The target was a glyoxalase from Micrococcales, or possibly one domain of it. The site lay along a helix, the loop following it and a nearby strand, and the binder was an 80-residue helical minibinder.

Target sequence: MFLHHVQLSMGSGKETLARSFYVGALGLTEVPKPPSLQQRGGCWFRAFEGEQVVAEVHLGVDQNFVPSGKAHPAFLVKNIATLEAMARRIESGGHELSWVERHSFEGYQRFHCRDPFGNRIEILARGLNNN

Starting binder: MSETERRLDEVYMRAARLAEEARREGMSAEEYRRRKEELLEEVRAMPEESLPELFADLPAGNNHLTLLAGIFRQVDRAMQ

Here is the predicted structure of the unmutated complex.
Amino acid sequence: MFLHHVQLSMGSGKETLARSFYVGALGLTEVPKPPSLQQRGGCWFRAFEGEQVVAEVHLGVDQNFVPSGKAHPAFLVKNIATLEAMARRIESGGHELSWVERHSFEGYQRFHCRDPFGNRIEILARGLNNN
Amino acid sequence: MSETERRLDEVYMRAARLAEEARREGMSAEEYRRRKEELLEEVRAMPEESLPELFADLPAGNNHLTLLAGIFRQVDRAMQ
Repeated sequence: MFLHHVQLSMGSGKETLARSFYVGALGLTEVPKPPSLQQRGGCWFRAFEGEQVVAEVHLGVDQNFVPSGKAHPAFLVKNIATLEAMARRIESGGHELSWVERHSFEGYQRFHCRDPFGNRIEILARGLNNN
Repeated sequence: MSETERRLDEVYMRAARLAEEARREGMSAEEYRRRKEELLEEVRAMPEESLPELFADLPAGNNHLTLLAGIFRQVDRAMQ
């Protein structure tokens, strides 16, 4: 069994805001939704390694969305330098970001942030001190 | 959604479809680059009076051309 995608919520008509975070800050690639789903609004994003899809995120419109305090996806990035560069892009975009848990997961360094809609996101890389 | 916001969202959807076609359908690099440039020129040609609506949700230093380039990044690397 493999995780195919994660579904998250977004505000109606806020596709540009979603793109600024998931494409601009995280470096994901927007992909087309099936024609049958295009009328619903929202955006789909993928991470690639070469030609292979390694992660997929669906942002769906939910006008009654209330962000969870704890529920979140976690994305693994290539190395600590990539992790730190991504954190800087997220912070320069004005998004909430926390390093409080940076060292609390043995074998990794990580941060937590919020996307523009309040979805909690974890980003992590393998640490040198556990190689 | 405003007419400008709708047109811009349509450009993003067309960009995503172009990138998917290039990945899956064997599009020539010349055809891909031509169609990509046509989409980017649509954004550059949008009226200045529409700019506040186009950039209302963007952080400082970002723009729609930079975000559109992100949609094409994987295909651009694959095509050299």

The target's helix presented R19, S20 and V23, its loop T29 to P32, and its strand F48. The binder met these mainly with helices 1 and 4. All structures and effects on binding described here were computed, and none was measured.

## Mutant 1: A16L+L65R

A16L+L65R was predicted to be deleterious. The small A16 in binder helix 1 had nestled against target E30, V31 and P32, while L65 in helix 4 had no lasting contact. The mutant could not be placed reliably, perhaps because leucine crowded the target loop, although L65R may have contributed.

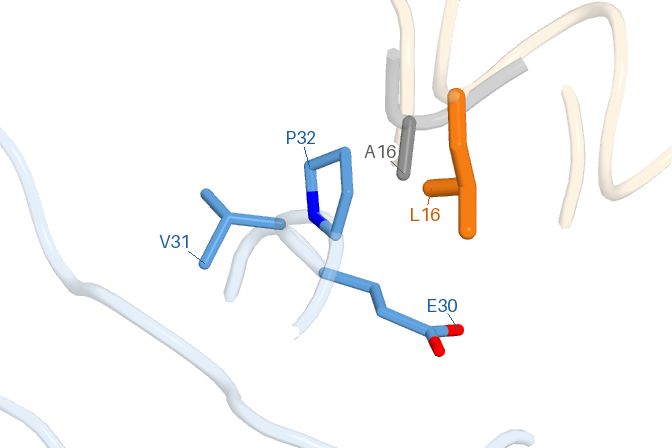
A16L, with the old side chain gray, the new one orange, and target E30, V31 and P32 blue. The close-ups each come from a single predicted structure, whose polar contacts are dashed; the description keeps to bonds found in a majority of the models.

## Mutant 2: D9E+D57E

With D9E+D57E the modelled interface improved, giving a new running best. In helix 1, the longer E9 kept the salt bridge to target R19 and added packing against target E15, despite their like charges. In helix 3, E57 lost the aspartate's contacts with target K14 and L17. Neither change was tested alone.

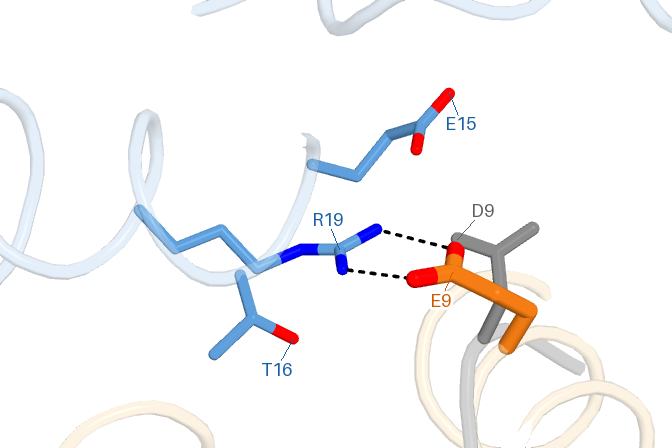
D9E beside target E15, T16 and R19.

## Mutant 3: Y12W+E20A

Y12W+E20A was predicted to be strongly deleterious. In binder helix 1, Y12 had rested on target R19 and E20 on target P32. One change enlarged a ring and the other removed most of a side chain, but no dependable complex emerged to show which mattered.

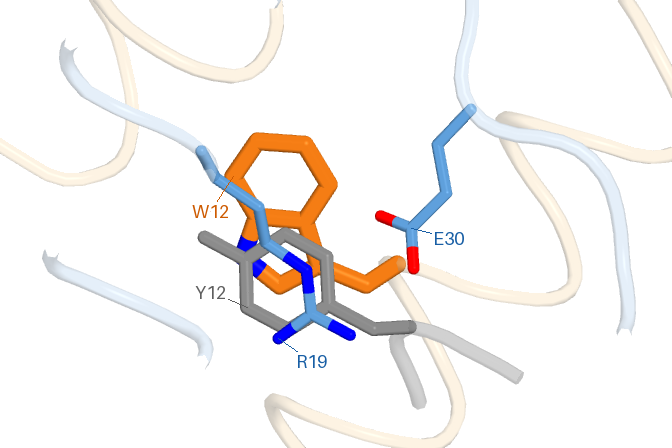
Y12W near target R19 and E30.

## Mutant 4: I71Q

I71Q was predicted to be beneficial and was carried forward. The isoleucine in helix 4 had simply leaned on target E30, whereas glutamine hydrogen-bonded to both its backbone and its side chain. An amide probably suited this polar stretch better than a hydrocarbon did.

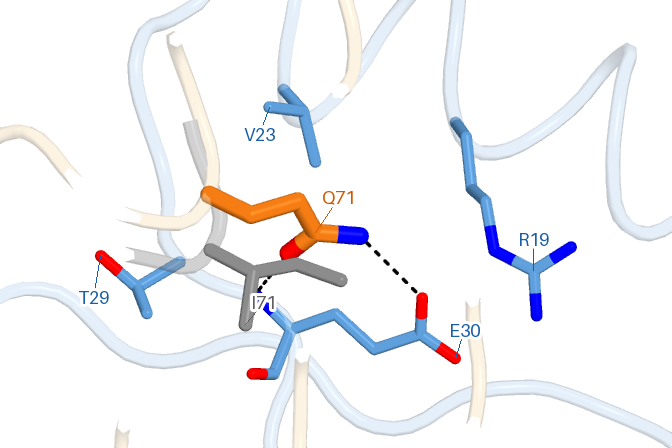
I71Q among target R19, V23, T29 and E30.

## Mutant 5: L67K+Q74E

The modelled interface deteriorated sharply with L67K+Q74E, leaving the binder's placement uncertain. In helix 4, L67 had covered target R19, S20 and V23, while Q74 had met target F48 and hydrogen-bonded to the G50 backbone. Lysine may have been repelled by R19, and glutamate lacks glutamine's hydrogen-bond donor.

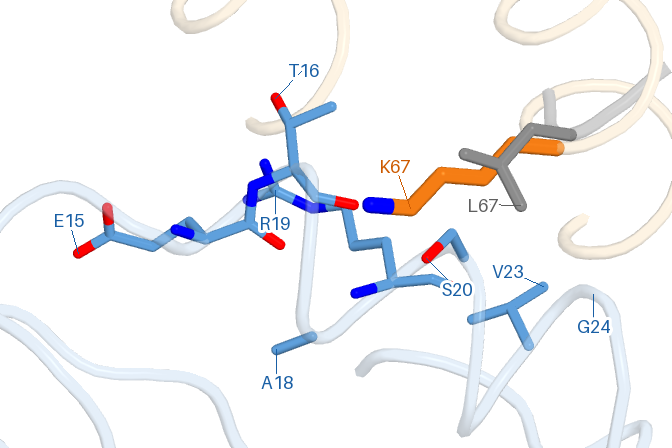
L67K laid onto the earlier design's pose, near target R19, S20 and V23.

## Mutant 6: M13W+Q71R

M13W+Q71R was predicted to be highly deleterious. Binder M13 had only grazed target R19, while Q71 had hydrogen-bonded to target E30. Two bulkier side chains may have been hard to accommodate, but the complex was too uncertain to tell.

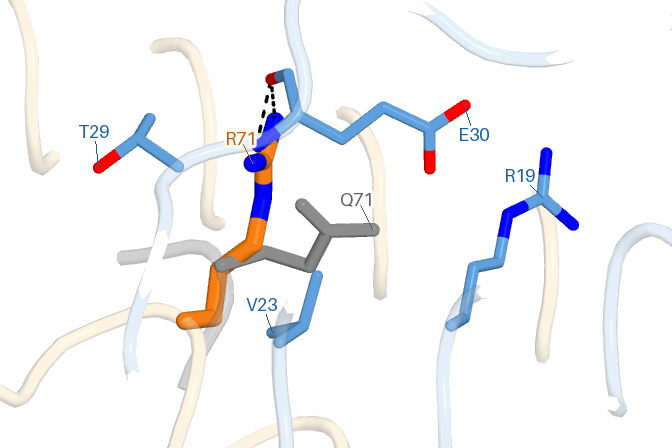
Q71R with target R19, V23, T29 and E30.

## Mutant 7: A16Y

A16Y alone made the modelled interface deteriorate greatly. Alanine had fitted against target E30, V31 and P32, and with tyrosine no reliable arrangement was found. Together with mutant 1, this suggested little room for anything large there.

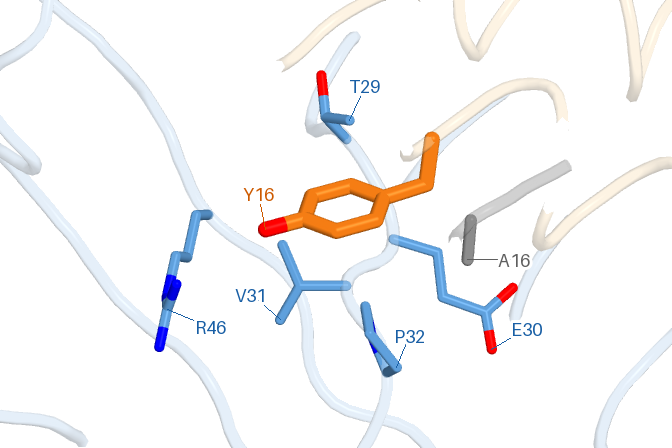
A16Y facing target E30, V31, P32 and R46.

## Mutant 8: Y12W+A60P

Y12W+A60P was predicted to be strongly beneficial and became the running best. The broader W12 ring reached target V23 as well as R19, while binder loop position 60 remained without steady contact. Binder R23 gained a hydrogen bond to target E51, and Q74 gained bonds to target G27 and T29, although bonds to target G50 and the E30 side chain were lost. The contrast with mutant 3 cast suspicion on E20A, though those designs also differed at positions 60 and 71.

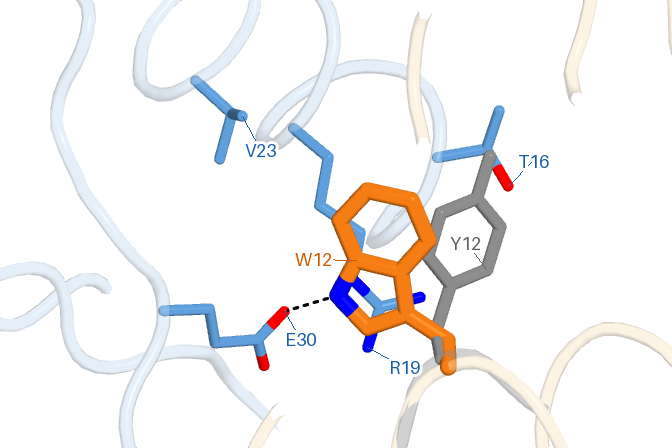
Y12W alongside target T16, R19, V23 and E30.

## Mutant 9: S50D

S50D was predicted to be neutral and was not kept. Neither serine nor aspartate at this helix 3 position held any contact with the target, which probably explains why the added charge mattered little.

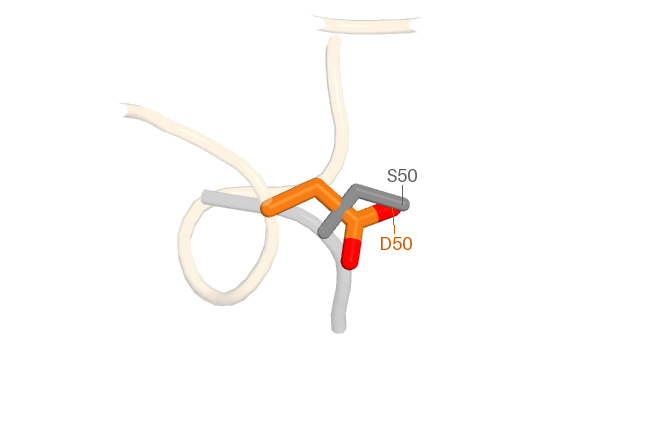
S50D, with no target residue close enough to draw.

## Mutant 10: L67Y

With L67Y, the modelled interface deteriorated markedly. Leucine had lain against target R19 and S20, but tyrosine found no stable partner, and binder R23 lost its bond to target E51. The rigid ring may not have fitted where leucine did.

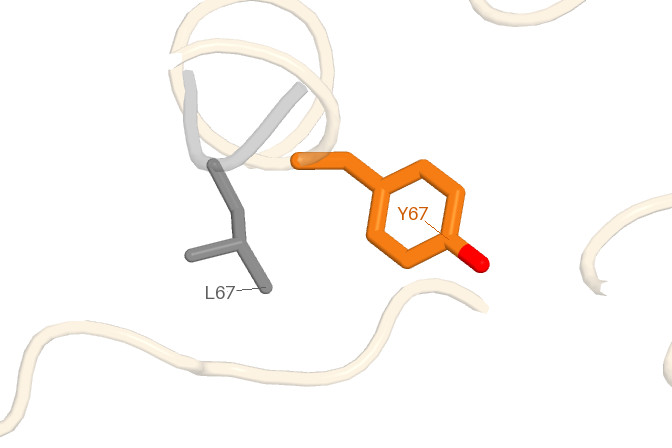
L67Y, with the old binder laid onto the new pose and no target residue close enough to draw.

## Mutant 11: Q74F

The prediction for Q74F was neutral, so the running best stood. Glutamine had hydrogen-bonded to target T29 and the backbones of G27, R46 and F48. Phenylalanine gave up those bonds and lay against target F48 and G50, where nonpolar contact may have offset the loss.

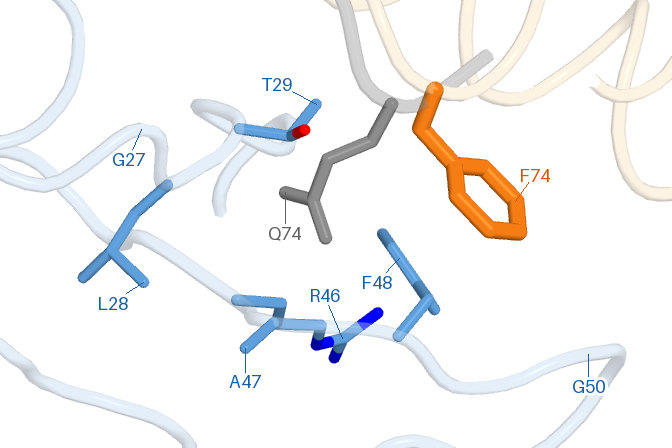
Q74F near target G27, T29, R46, F48 and G50.

## Mutant 12: L67S+G70V

L67S+G70V was predicted to be severely deleterious. Serine lost leucine's hold on target R19 and S20 and only brushed V23 and G24. Binder V70, also in helix 4, pressed against target V23 and G27, and the binder shifted. Lost bulk at 67, added bulk at 70, or both could have been responsible.

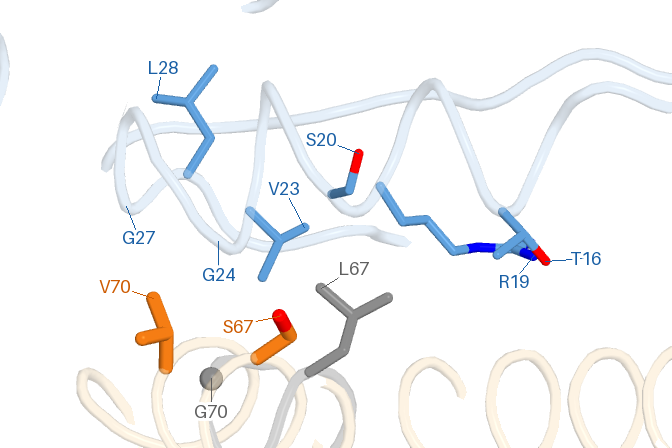
L67S+G70V opposite target R19, S20, V23, G24 and G27.

## Mutant 13: W12N

W12N caused a large deterioration in the modelled interface. Asparagine still touched target R19 but no longer reached V23, and binder L67 also lost contact with R19. This single change suggested that a broad ring at position 12 helped seat the binder on the target helix.

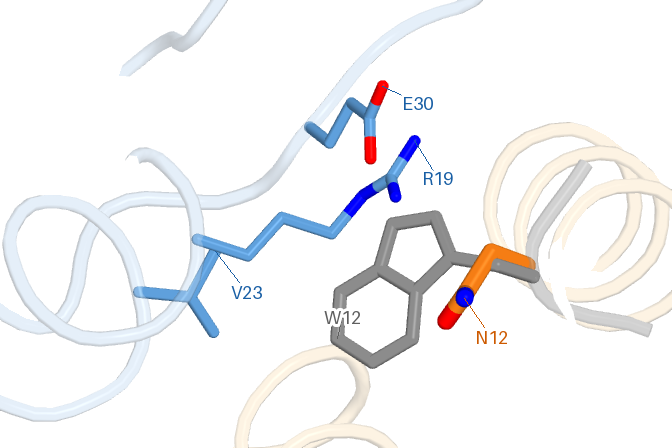
W12N beside target R19, V23 and E30.

## Mutant 14: P59T+L67D

P59T+L67D was predicted to be deleterious. In the binder loop, threonine skimmed target S92 and G93, where proline had by then no steady contact. D67 hydrogen-bonded to target S20 but lost the packing against R19 and formed no salt bridge with it. An opposite charge therefore seemed a poor substitute for leucine's shape, though P59T may have shared the blame.

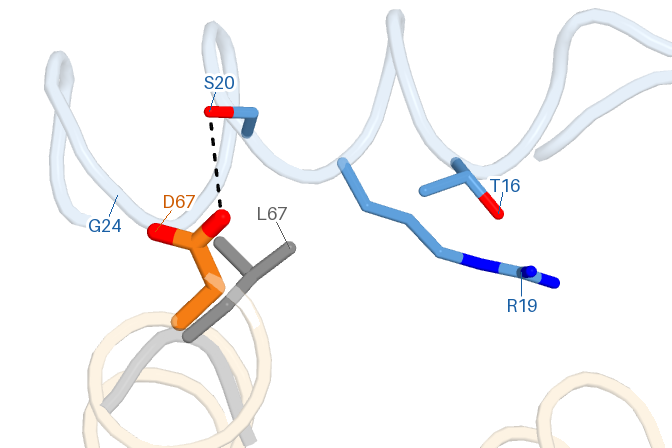
L67D with target T16, R19, S20 and G24.

## Mutant 15: W12Y+P59V

The modelled interface deteriorated greatly with W12Y+P59V. Tyrosine kept target R19 but lost V23, and the hydrogen bonds gained in mutant 8 disappeared. New contacts from binder V59 to target S20 and G93 did not rescue the design. Since P60 was still present, this pointed to tryptophan's importance without isolating it.

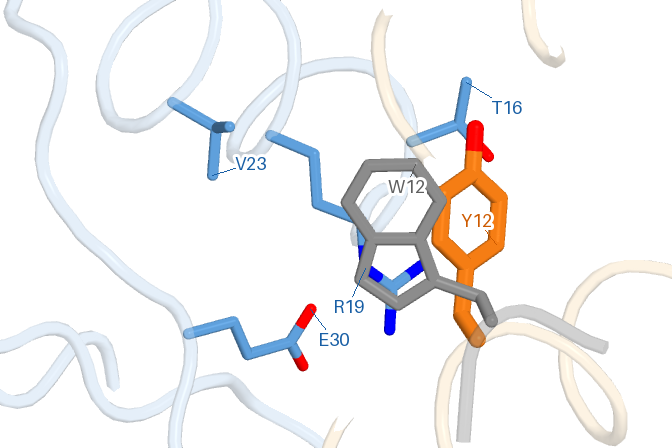
W12Y near target T16, R19, V23 and E30.

## Mutant 16: L67V+Q74Y

L67V+Q74Y was predicted to be strongly deleterious. Valine still met target R19 and S20. Tyrosine stayed against target F48 but traded glutamine's hydrogen bonds for a bond to the G50 backbone. Given that Q74F had been neutral, these contacts did not readily explain so large a loss.

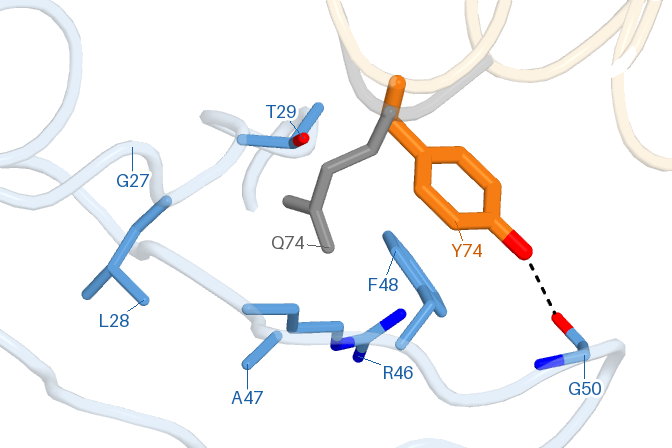
Q74Y among target G27, T29, F48 and G50.

## Mutant 17: N62L

N62L improved the modelled interface and was kept. Asparagine in the binder loop had made no lasting contact, whereas leucine settled against target S20, probably extending the packed surface beside binder L67. Binder A16 also gained contact with target E30, and the backbone of binder Q71 hydrogen-bonded to target T29.

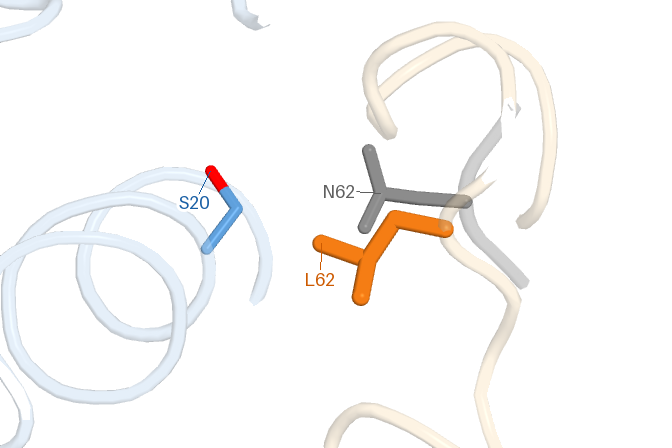
N62L next to target S20.

## The resulting design

The best design overall was mutant 17, which carried D9E+Y12W+D57E+A60P+N62L+I71Q. Its interface was confidently modelled and predicted to be far better than the starting one.

Final binder: MSETERRLEEVWMRAARLAEEARREGMSAEEYRRRKEELLEEVRAMPEESLPELFAELPPGLNHLTLLAGQFRQVDRAMQ

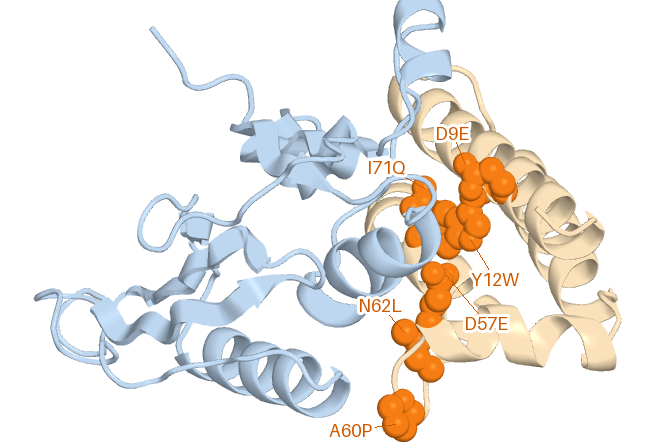
The final complex, with the target pale blue, the binder pale orange and side chains that differ from the start as orange spheres.

## What this target wanted

The predictions favored nonpolar cover over the target helix at R19, S20 and V23, supplied by tryptophan at binder position 12 and leucines at 62 and 67. Arginine offers a hydrocarbon stem as well as a charge, so R19 could accept that packing while pairing with binder E9. In the final model, binder E57 also formed a salt bridge with target K14.

Along the target loop and strand, the predictions favored a small residue at binder position 16 and a hydrogen-bonding glutamine at 71. Position 74 accepted either glutamine or phenylalanine against target F48, and binder E20 seemed worth keeping against target P32.

The clearest things to avoid were bulk at 16, a small polar residue at 12 and tyrosine at 67. Every mutant that replaced L67 was predicted to be deleterious, although most carried a second change.